# Mutational analysis of a nanobody designed against a DUF4262 domain-containing protein

Target, a DUF4262 domain-containing protein from Alphaproteobacteria: MTADEYKAALQSILSAHAPGTLERLNAIKHSLPQKARQVKVGVHPGQSEEGFFDIAVHLEGPDLYVLNKTIASHRFLFEVKCVDGQMQPDVPMFDPDEVAFSVNDVIVDTCIEWVESLWQQLGGVGLPAVIFGDEGYGTTDSKPLLP

Starting nanobody (VHH): EVQLVESGGGLVQAGDSLRLSCTASGRTFSISATAWFRQAPGKEREFVSVISLSSGRTDYADSVRGRFSISADSAKNTVYLQMNSLKPEDTAVYYCAVTLGRRTYISDFSFRDLHWGQGTQVTVSS

Predicted starting complex, target first:
Amino acid sequence: MTADEYKAALQSILSAHAPGTLERLNAIKHSLPQKARQVKVGVHPGQSEEGFFDIAVHLEGPDLYVLNKTIASHRFLFEVKCVDGQMQPDVPMFDPDEVAFSVNDVIVDTCIEWVESLWQQLGGVGLPAVIFGDEGYGTTDSKPLLP
Amino acid sequence: EVQLVESGGGLVQAGDSLRLSCTASGRTFSISATAWFRQAPGKEREFVSVISLSSGRTDYADSVRGRFSISADSAKNTVYLQMNSLKPEDTAVYYCAVTLGRRTYISDFSFRDLHWGQGTQVTVSS
Repeated sequence: MTADEYKAALQSILSAHAPGTLERLNAIKHSLPQKARQVKVGVHPGQSEEGFFDIAVHLEGPDLYVLNKTIASHRFLFEVKCVDGQMQPDVPMFDPDEVAFSVNDVIVDTCIEWVESLWQQLGGVGLPAVIFGDEGYGTTDSKPLLP
Repeated sequence: EVQLVESGGGLVQAGDSLRLSCTASGRTFSISATAWFRQAPGKEREFVSVISLSSGRTDYADSVRGRFSISADSAKNTVYLQMNSLKPEDTAVYYCAVTLGRRTYISDFSFRDLHWGQGTQVTVSS
């Protein structure tokens, strides 16, 4: 599988999850605590180049523990889990010793584009917002999202 | 399989300083963040401060920001809470708690199962 084929496969899977993710984003938008000052969306690949990742919402502001408790039920916009030996959602998985490209770079870049498109559909959340990938991955450290 | 021992509590006067220690033992390699919580009589346990051991980033509850400081000594598997300008309302049992895992953002601390110490009493008299 090439990097371009992998990106296309991820885009297809993410597109299928977009309606559910928009529902979660709307729930967060309408339940933001008054003390929230910024929304950060993080793309978090796994430790190795296997294909694991999640996309999570992080609230910034005073008292981060209390602040982030308020979004506990909606914080994961996308999450790859192993359930009964199966990946759910069924994303492509790789042997890190044999893959010829950076899987985590493709994950971060692809997920940033996807979340940007969802933010446009959402119309923002009424606060400063950014999207980032974990340090060292992708072509972008962080990008502003529509407020 | 991770054990936490708090120490450094005691009785002090308002305006005094006190330093708490949380020493971890056992499988400490997997500890990713350490936090302090406190519980006053008749109240729920509340967040005080957290440090990410992977990034060094810290955060504080608003009620203690500017007065308390959290730090870590990884060589000793110890996290400290320096408490300055103590007030009677700081009176509580102080607990340390840890998360296990590979990568932890401070915001993740709100959602993870925590491993708790036994607590140390801090009493601030007027």

The site on the target combined a helical stretch (L64, Y65, N68, K69), strand residues (including H44, H58, E60 and F132) and neighbouring loops (including K35, Q47, A72, R75 and D134). The nanobody approached it largely through CDR3, with further contacts from CDR2 and the framework. Residues are numbered sequentially along each chain, not by an antibody scheme.

Each mutant was made from, and compared with, the best design so far. All structures and binding effects were computed, and would need to be confirmed by experiment.

## 1. S107→G

The S107→G mutant underperformed the starting design in silico. In the binder's CDR3, S107 had formed a hydrogen bond with target H58 and rested against target N68. Glycine removes the side chain and loosens the backbone, and either effect might explain why the mutant could not be placed reliably on the target. Serine was retained.

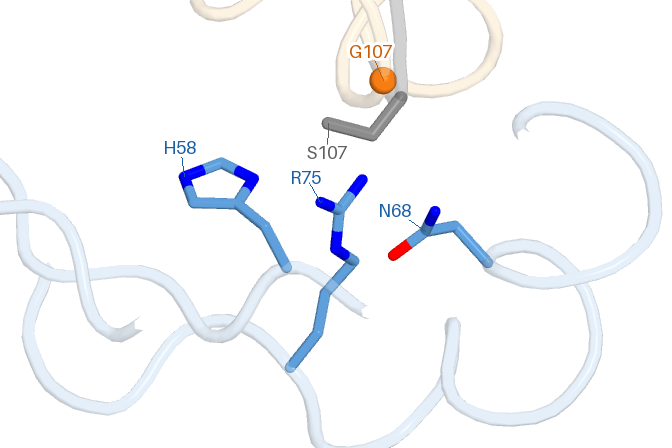
The S107→G mutation near target H58, N68 and R75, with the old side chain in grey, the new one in orange and target residues in blue. Each close-up shows one of several predicted models, with close polar atoms joined by dashes; some don't hold up in repeat predictions, and the text doesn't count them.

## 2. S107→N and D108→G

With S107→N and D108→G, the modelled interface deteriorated. Asparagine can form hydrogen bonds, but it is longer than serine and may not have suited the spacing to target H58. Glycine removed the carboxylate with which binder D108 had made a salt bridge to target R75. The binding mode became uncertain, neither mutation could be blamed individually, and both were discarded.

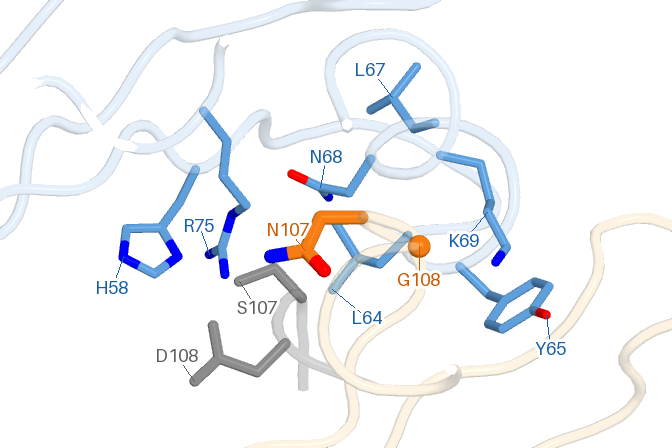
S107→N and D108→G near target H58, N68 and R75, with the mutant laid onto the earlier design's pose.

## 3. S107→A

S107→A underperformed in silico, again leaving no dependable model of the complex. Alanine is close to serine in size and backbone preference but lacks its hydroxyl. This suggested that the hydrogen bond to target H58 mattered and that a small side chain was not enough. The starting design remained the best so far.

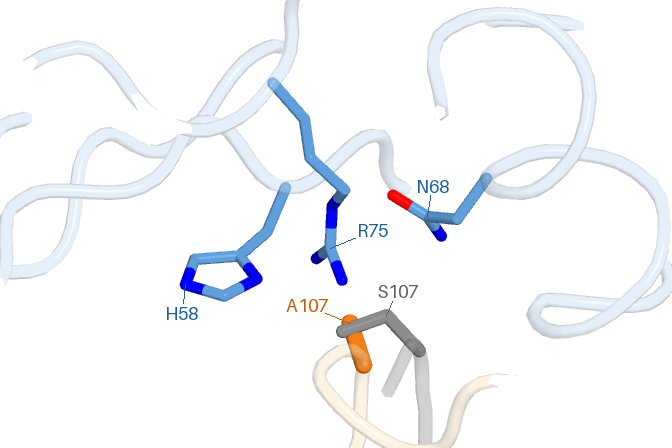
The S107→A mutation, with target H58, N68 and R75.

## 4. A33→L

A33→L improved the modelled interface. Neither alanine nor leucine at this CDR1 position made a persistent contact with the target. Elsewhere, binder S110 lost its contact with target N68 and its backbone hydrogen bond to target K69, so the contacts did not explain the gain. The larger hydrophobic side chain may have supported the binder's own loops. This mutant became the best design so far.

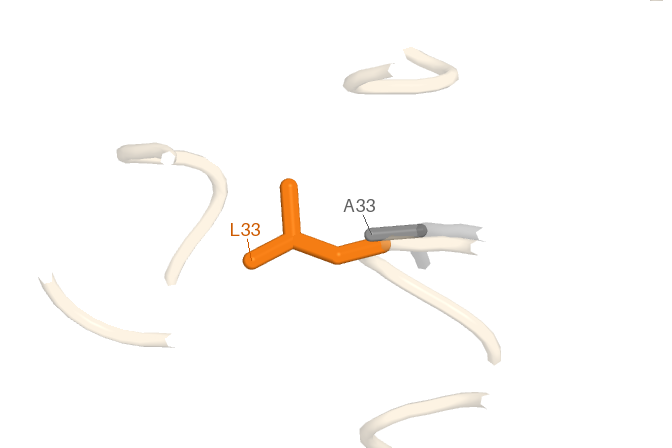
The A33→L mutation, with no target residue close enough to be drawn.

## 5. F111→W and L114→K

The mutant carrying F111→W and L114→K outperformed the best design so far by a wide margin in silico. In CDR3, F111 had lain against target N68, A72 and R75. The larger tryptophan kept R75 and reached target F76 in place of N68 and A72. L114 had made no lasting target contact, and the lysine only grazed target Y65.

An indole ring is well suited to arginine and aromatic neighbours, while lysine could have relieved an exposed hydrophobic patch on the binder. Their contributions could not be separated, and both mutations were carried forward.

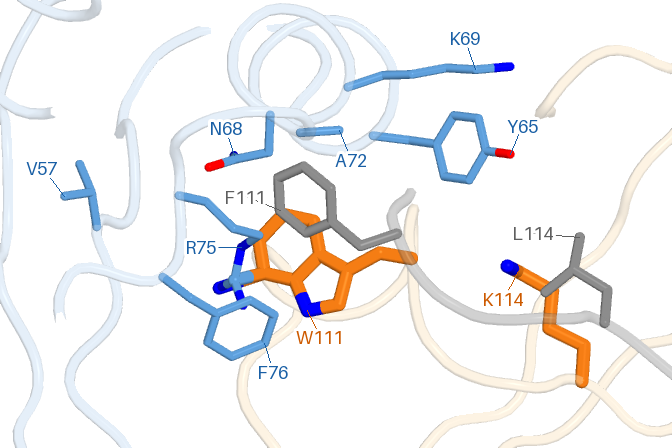
F111→W and L114→K, with target Y65, N68, A72, R75 and F76.

## 6. R102→K

R102→K left the modelled interface essentially unchanged. In the best design so far, this CDR3 arginine formed a hydrogen bond to the backbone of target P45, lay along target G46 and Q47, and made a salt bridge with target D134. Lysine preserved the charge but merely brushed Q47. The arginine's contacts therefore seemed to contribute little, although with no gain from the exchange it was kept.

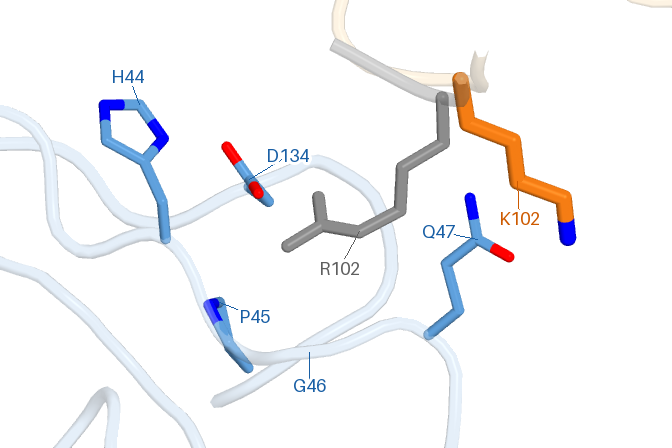
The R102→K mutation, with target P45, G46, Q47 and D134.

## 7. D59→N and G101→S

Together, D59→N and G101→S underperformed in silico. In CDR2, asparagine preserved both the aspartate's hydrogen bond to the backbone of target L64 and its packing against that residue. Binder position 101, in CDR3, stayed clear of the target as either glycine or serine. Contacts even appeared elsewhere: backbone hydrogen bonds linked binder D62 to target D63 and binder S107 to target R75, and binder S110 touched target N68.

The contacts thus did not account for the decline. The lost charge or a less flexible CDR3 might have been responsible, and neither mutation was kept.

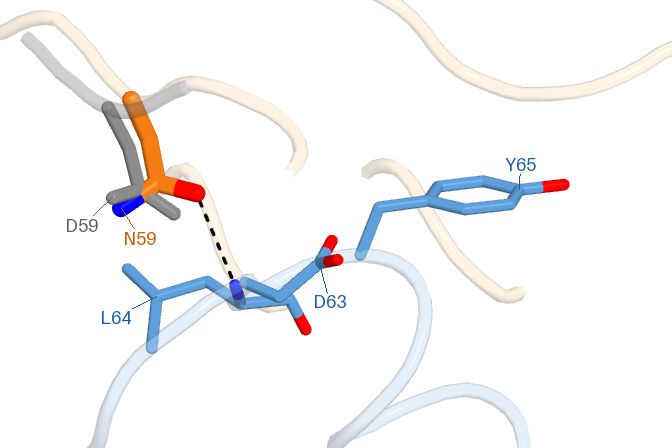
The D59→N mutation, with target D63, L64 and Y65.

## 8. R57→Y and F109→L

The modelled interface deteriorated sharply with R57→Y and F109→L. Binder R57, in CDR2, had formed a salt bridge with target E60, which a neutral tyrosine cannot reproduce. Binder F109, in CDR3, had rested against target Y65, and leucine offers no aromatic face to that ring. Either loss could explain why no convincing binding mode emerged. The mutant was set aside.

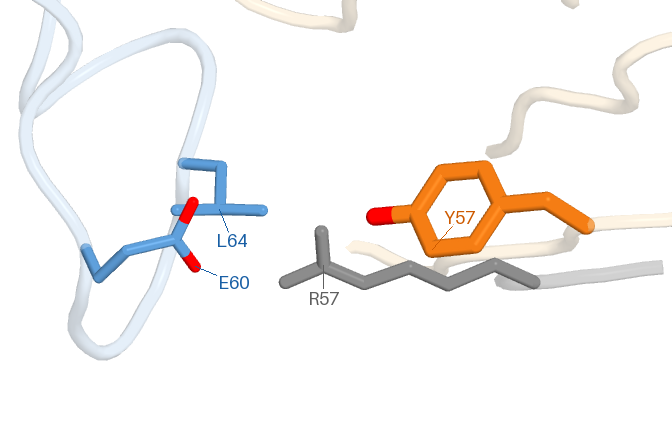
The R57→Y mutation, with target E60 and L64.

## 9. R103→T and S107→L

Combining R103→T with S107→L gave a mutant that underperformed severely in silico. Binder R103 had lain against target H44 and formed a salt bridge with target D54, despite sitting near the like charge of target R75. Threonine has neither its reach nor its charge. Leucine replaced the S107 hydroxyl with nonpolar bulk beside target H58 and N68.

The complex could not be modelled reliably, and both mutations were dropped. Because other replacements of S107 had already fared poorly, the result said little about R103 alone.

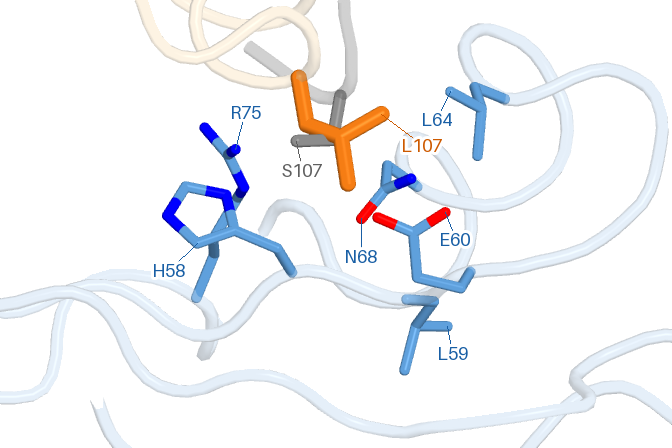
The S107→L mutation, with target H58, N68 and R75 among the surrounding residues.

## 10. S110→P and W111→F

S110→P and W111→F together outperformed the best design so far in silico. Proline kept the serine's contacts with target Y65 and K69. The restored phenylalanine gave up target F76 and settled against target N68, K69, A72 and R75.

Proline restricts the backbone and presents a nonpolar ring, so it may have held CDR3 in a shape suited to the target helix. The gain could not be assigned to either mutation, but it showed that tryptophan was not required at binder position 111. Both were carried forward, alongside L33 and K114.

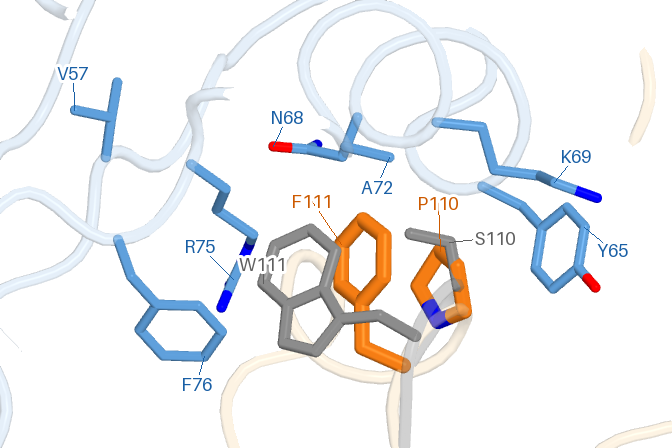
S110→P and W111→F, with target Y65, N68, K69, A72, R75 and F76.

## 11. Y105→T and F111→Q

Y105→T with F111→Q caused a large deterioration of the modelled interface. In CDR3, Y105 had spanned target H44, H58 and F132 and formed a hydrogen bond with target D134, whereas the short threonine reached only H58. Glutamine at binder position 111 retained target A72 and R75 but lost N68 and K69.

New contacts from binder S107 and P110 to target N68 did not compensate. The loss of broad aromatic surfaces was a plausible cause, although the share of each ring was unknown. Both rings were retained.

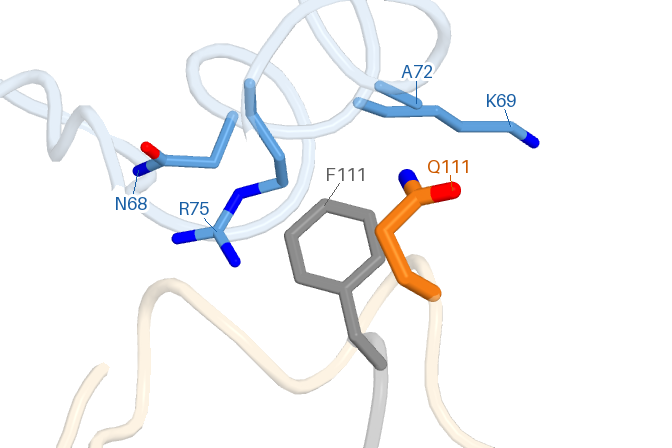
The F111→Q mutation, with target N68, K69, A72 and R75.

## 12. S54→R and S55→T

In silico, the mutant with S54→R and S55→T was on a par with the best design so far. Neither CDR2 position engaged the target consistently, before or after mutation. The added charge and bulk apparently found no partner, and the serines stayed.

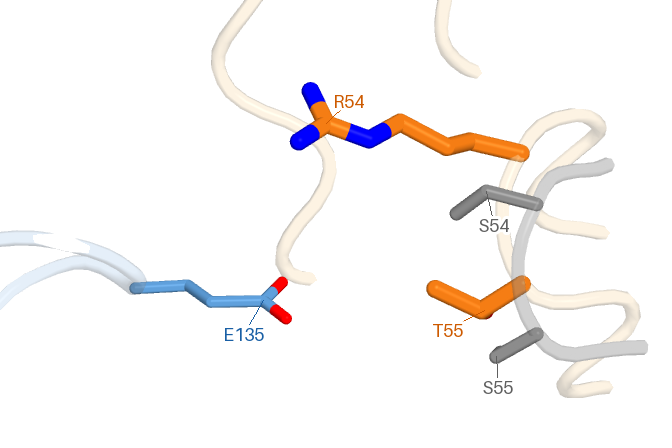
S54→R and S55→T, with target E135.

## 13. S52→N and R102→K

Little changed in the modelled interface with S52→N and R102→K. Binder position 52, in CDR2, had no stable target contact with either polar side chain. Binder R102 now rested only against target Q47, and lysine reduced this to a glancing touch. Both positions appeared peripheral, and neither mutation was adopted.

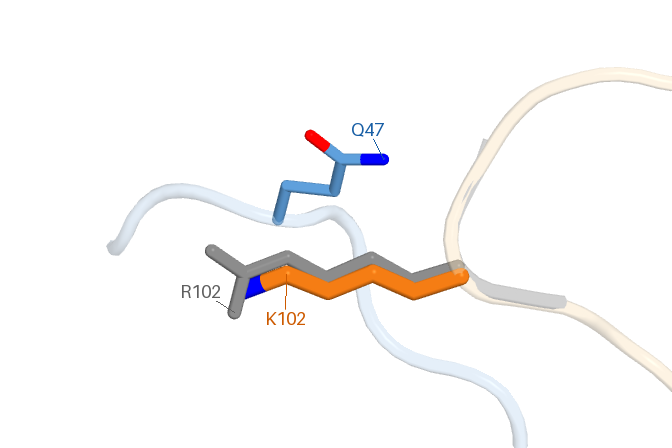
The R102→K mutation, with target Q47.

## 14. S55→T and R102→K

S55→T paired with R102→K performed about as well in silico as the best design so far. The threonine in CDR2 remained away from the target, while the lysine lay against target Q47 as the arginine had. Either long, basic side chain seemed able to supply this contact. The mutant was not taken further.

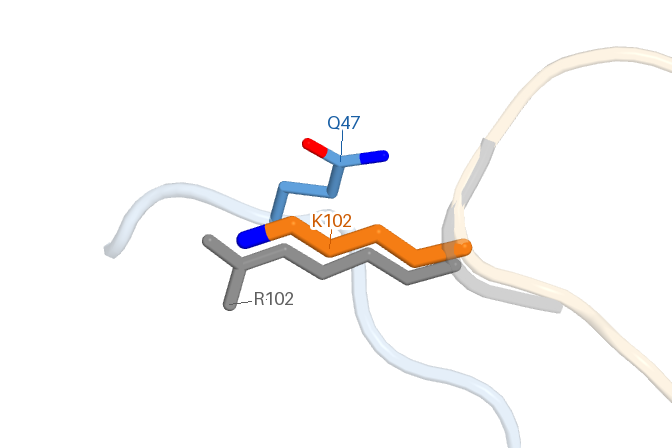
Binder R102→K beside target Q47.

## 15. D59→W

The D59→W mutant underperformed heavily in silico. Binder D59 had contacted target L64 and formed a hydrogen bond with its backbone, although it lay close to the similarly charged target D63. Tryptophan removed that possible repulsion, but it cannot accept a hydrogen bond as aspartate does and was probably too bulky for the space. No trustworthy placement on the target was found, and aspartate was kept.

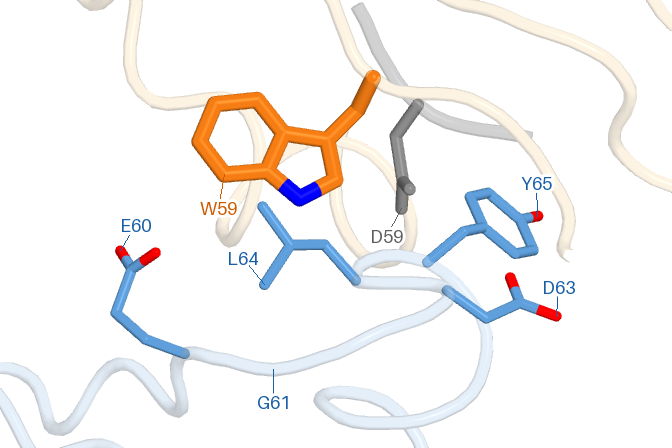
The D59→W mutation, with target E60, D63, L64 and Y65.

## 16. R102→V and D108→T

With R102→V and D108→T, the modelled interface deteriorated greatly and the binder's position became uncertain. Valine shortened the side chain that had reached target Q47, and threonine removed the charge paired with target R75. As with D108→G, a poor outcome accompanied removal of this salt bridge. That pointed to a role for the aspartate, although neither mutant isolated it and valine at position 102 was not tested alone. Both mutations were discarded.

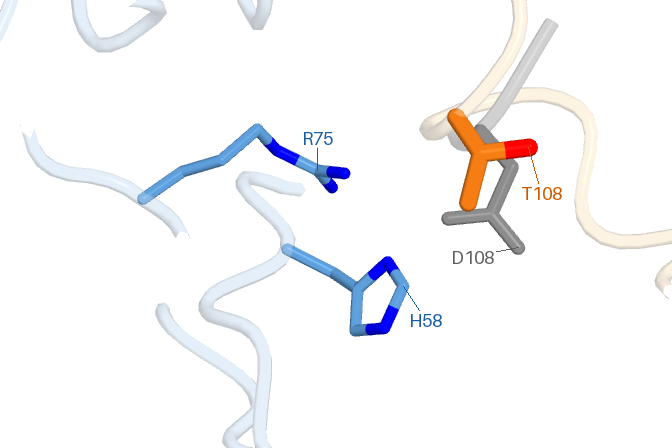
The D108→T mutation, with target H58 and R75.

## 17. S54→R and R102→K

S54→R together with R102→K made no appreciable difference in silico. The arginine introduced into CDR2 again found no regular partner on the target, and the lysine preserved the contact with target Q47. Extra positive charge at binder position 54 seemed to offer nothing, so the best design so far stood.

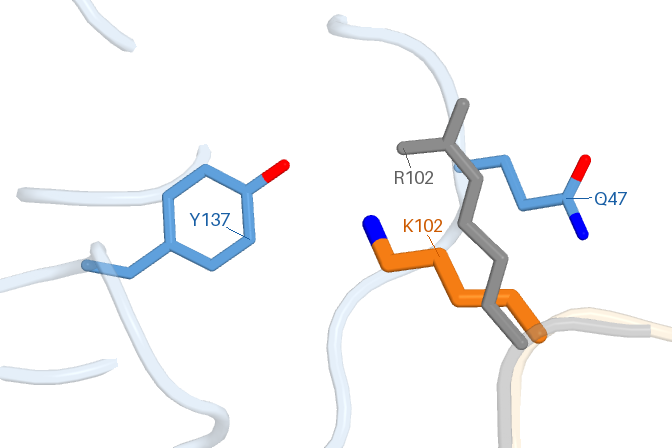
The R102→K mutation, with target Q47 and Y137.

## 18. R102→K

Made alone in the design containing P110 and F111, R102→K left the modelled interface much as it was. Lysine and arginine both rested against target Q47, consistent with a contact that did not depend on the guanidinium group. Arginine was retained.

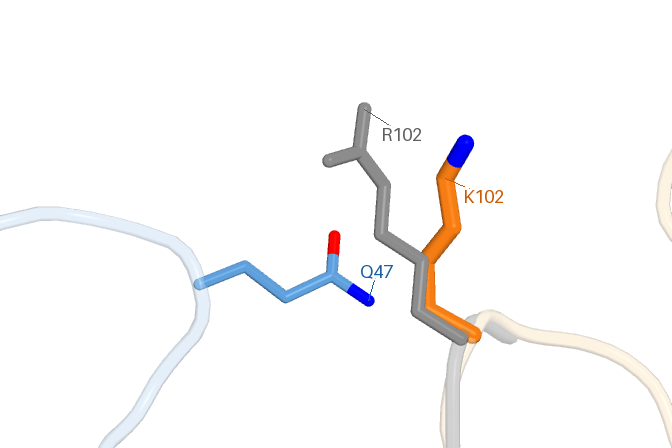
Arginine and lysine at binder position 102, with target Q47.

## The best design and what the target favours

The best design overall was mutant 10: EVQLVESGGGLVQAGDSLRLSCTASGRTFSISLTAWFRQAPGKEREFVSVISLSSGRTDYADSVRGRFSISADSAKNTVYLQMNSLKPEDTAVYYCAVTLGRRTYISDFPFRDKHWGQGTQVTVSS

It differed from the start by A33→L, S110→P and L114→K, with position 111 returned to phenylalanine. It far outperformed the starting design in silico, and its interface was predicted with confidence.

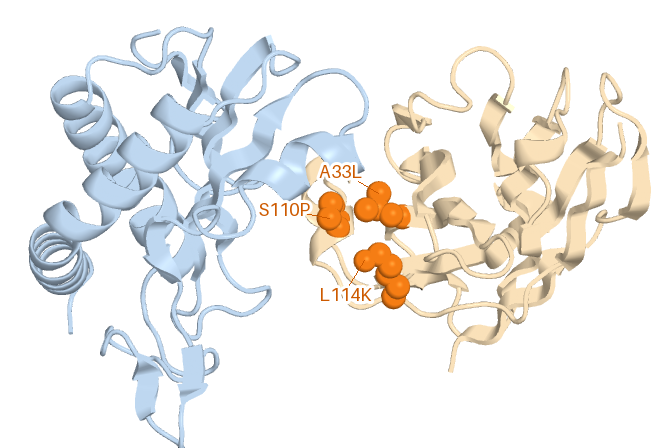
The whole final complex, with the target in pale blue, the binder in pale orange and side chains that differ from the start as orange spheres.

The predictions favoured a binder that covered the target helix with nonpolar and aromatic side chains. Binder F37, F47, F109 and P110 gathered around target Y65, while binder I106 met target L64. An aromatic residue at binder position 111 lay against target R75, and binder Y105 covered target H44, H58 and F132 while bonding to D134. Leucine at binder position 33 helped without a direct contact.

Among polar residues, the clearest predicted preferences were for the small hydroxyl of binder S107 at target H58 and for the compact binder D59 at the backbone of target L64. The best model also paired binder R57, D62, R103 and D108 with the opposite charges of target E60, K35, D54 and R75, respectively, although none of these salt bridges was tested in isolation. Binder positions 52, 54 and 55 tolerated the substitutions tried, and position 102 accepted either arginine or lysine.

The predictions argued against replacing S107 or placing a bulky residue at binder position 59. On the less direct evidence of paired mutations, they also favoured keeping the salt bridges and avoiding non-aromatic residues at binder positions 105, 109 and 111.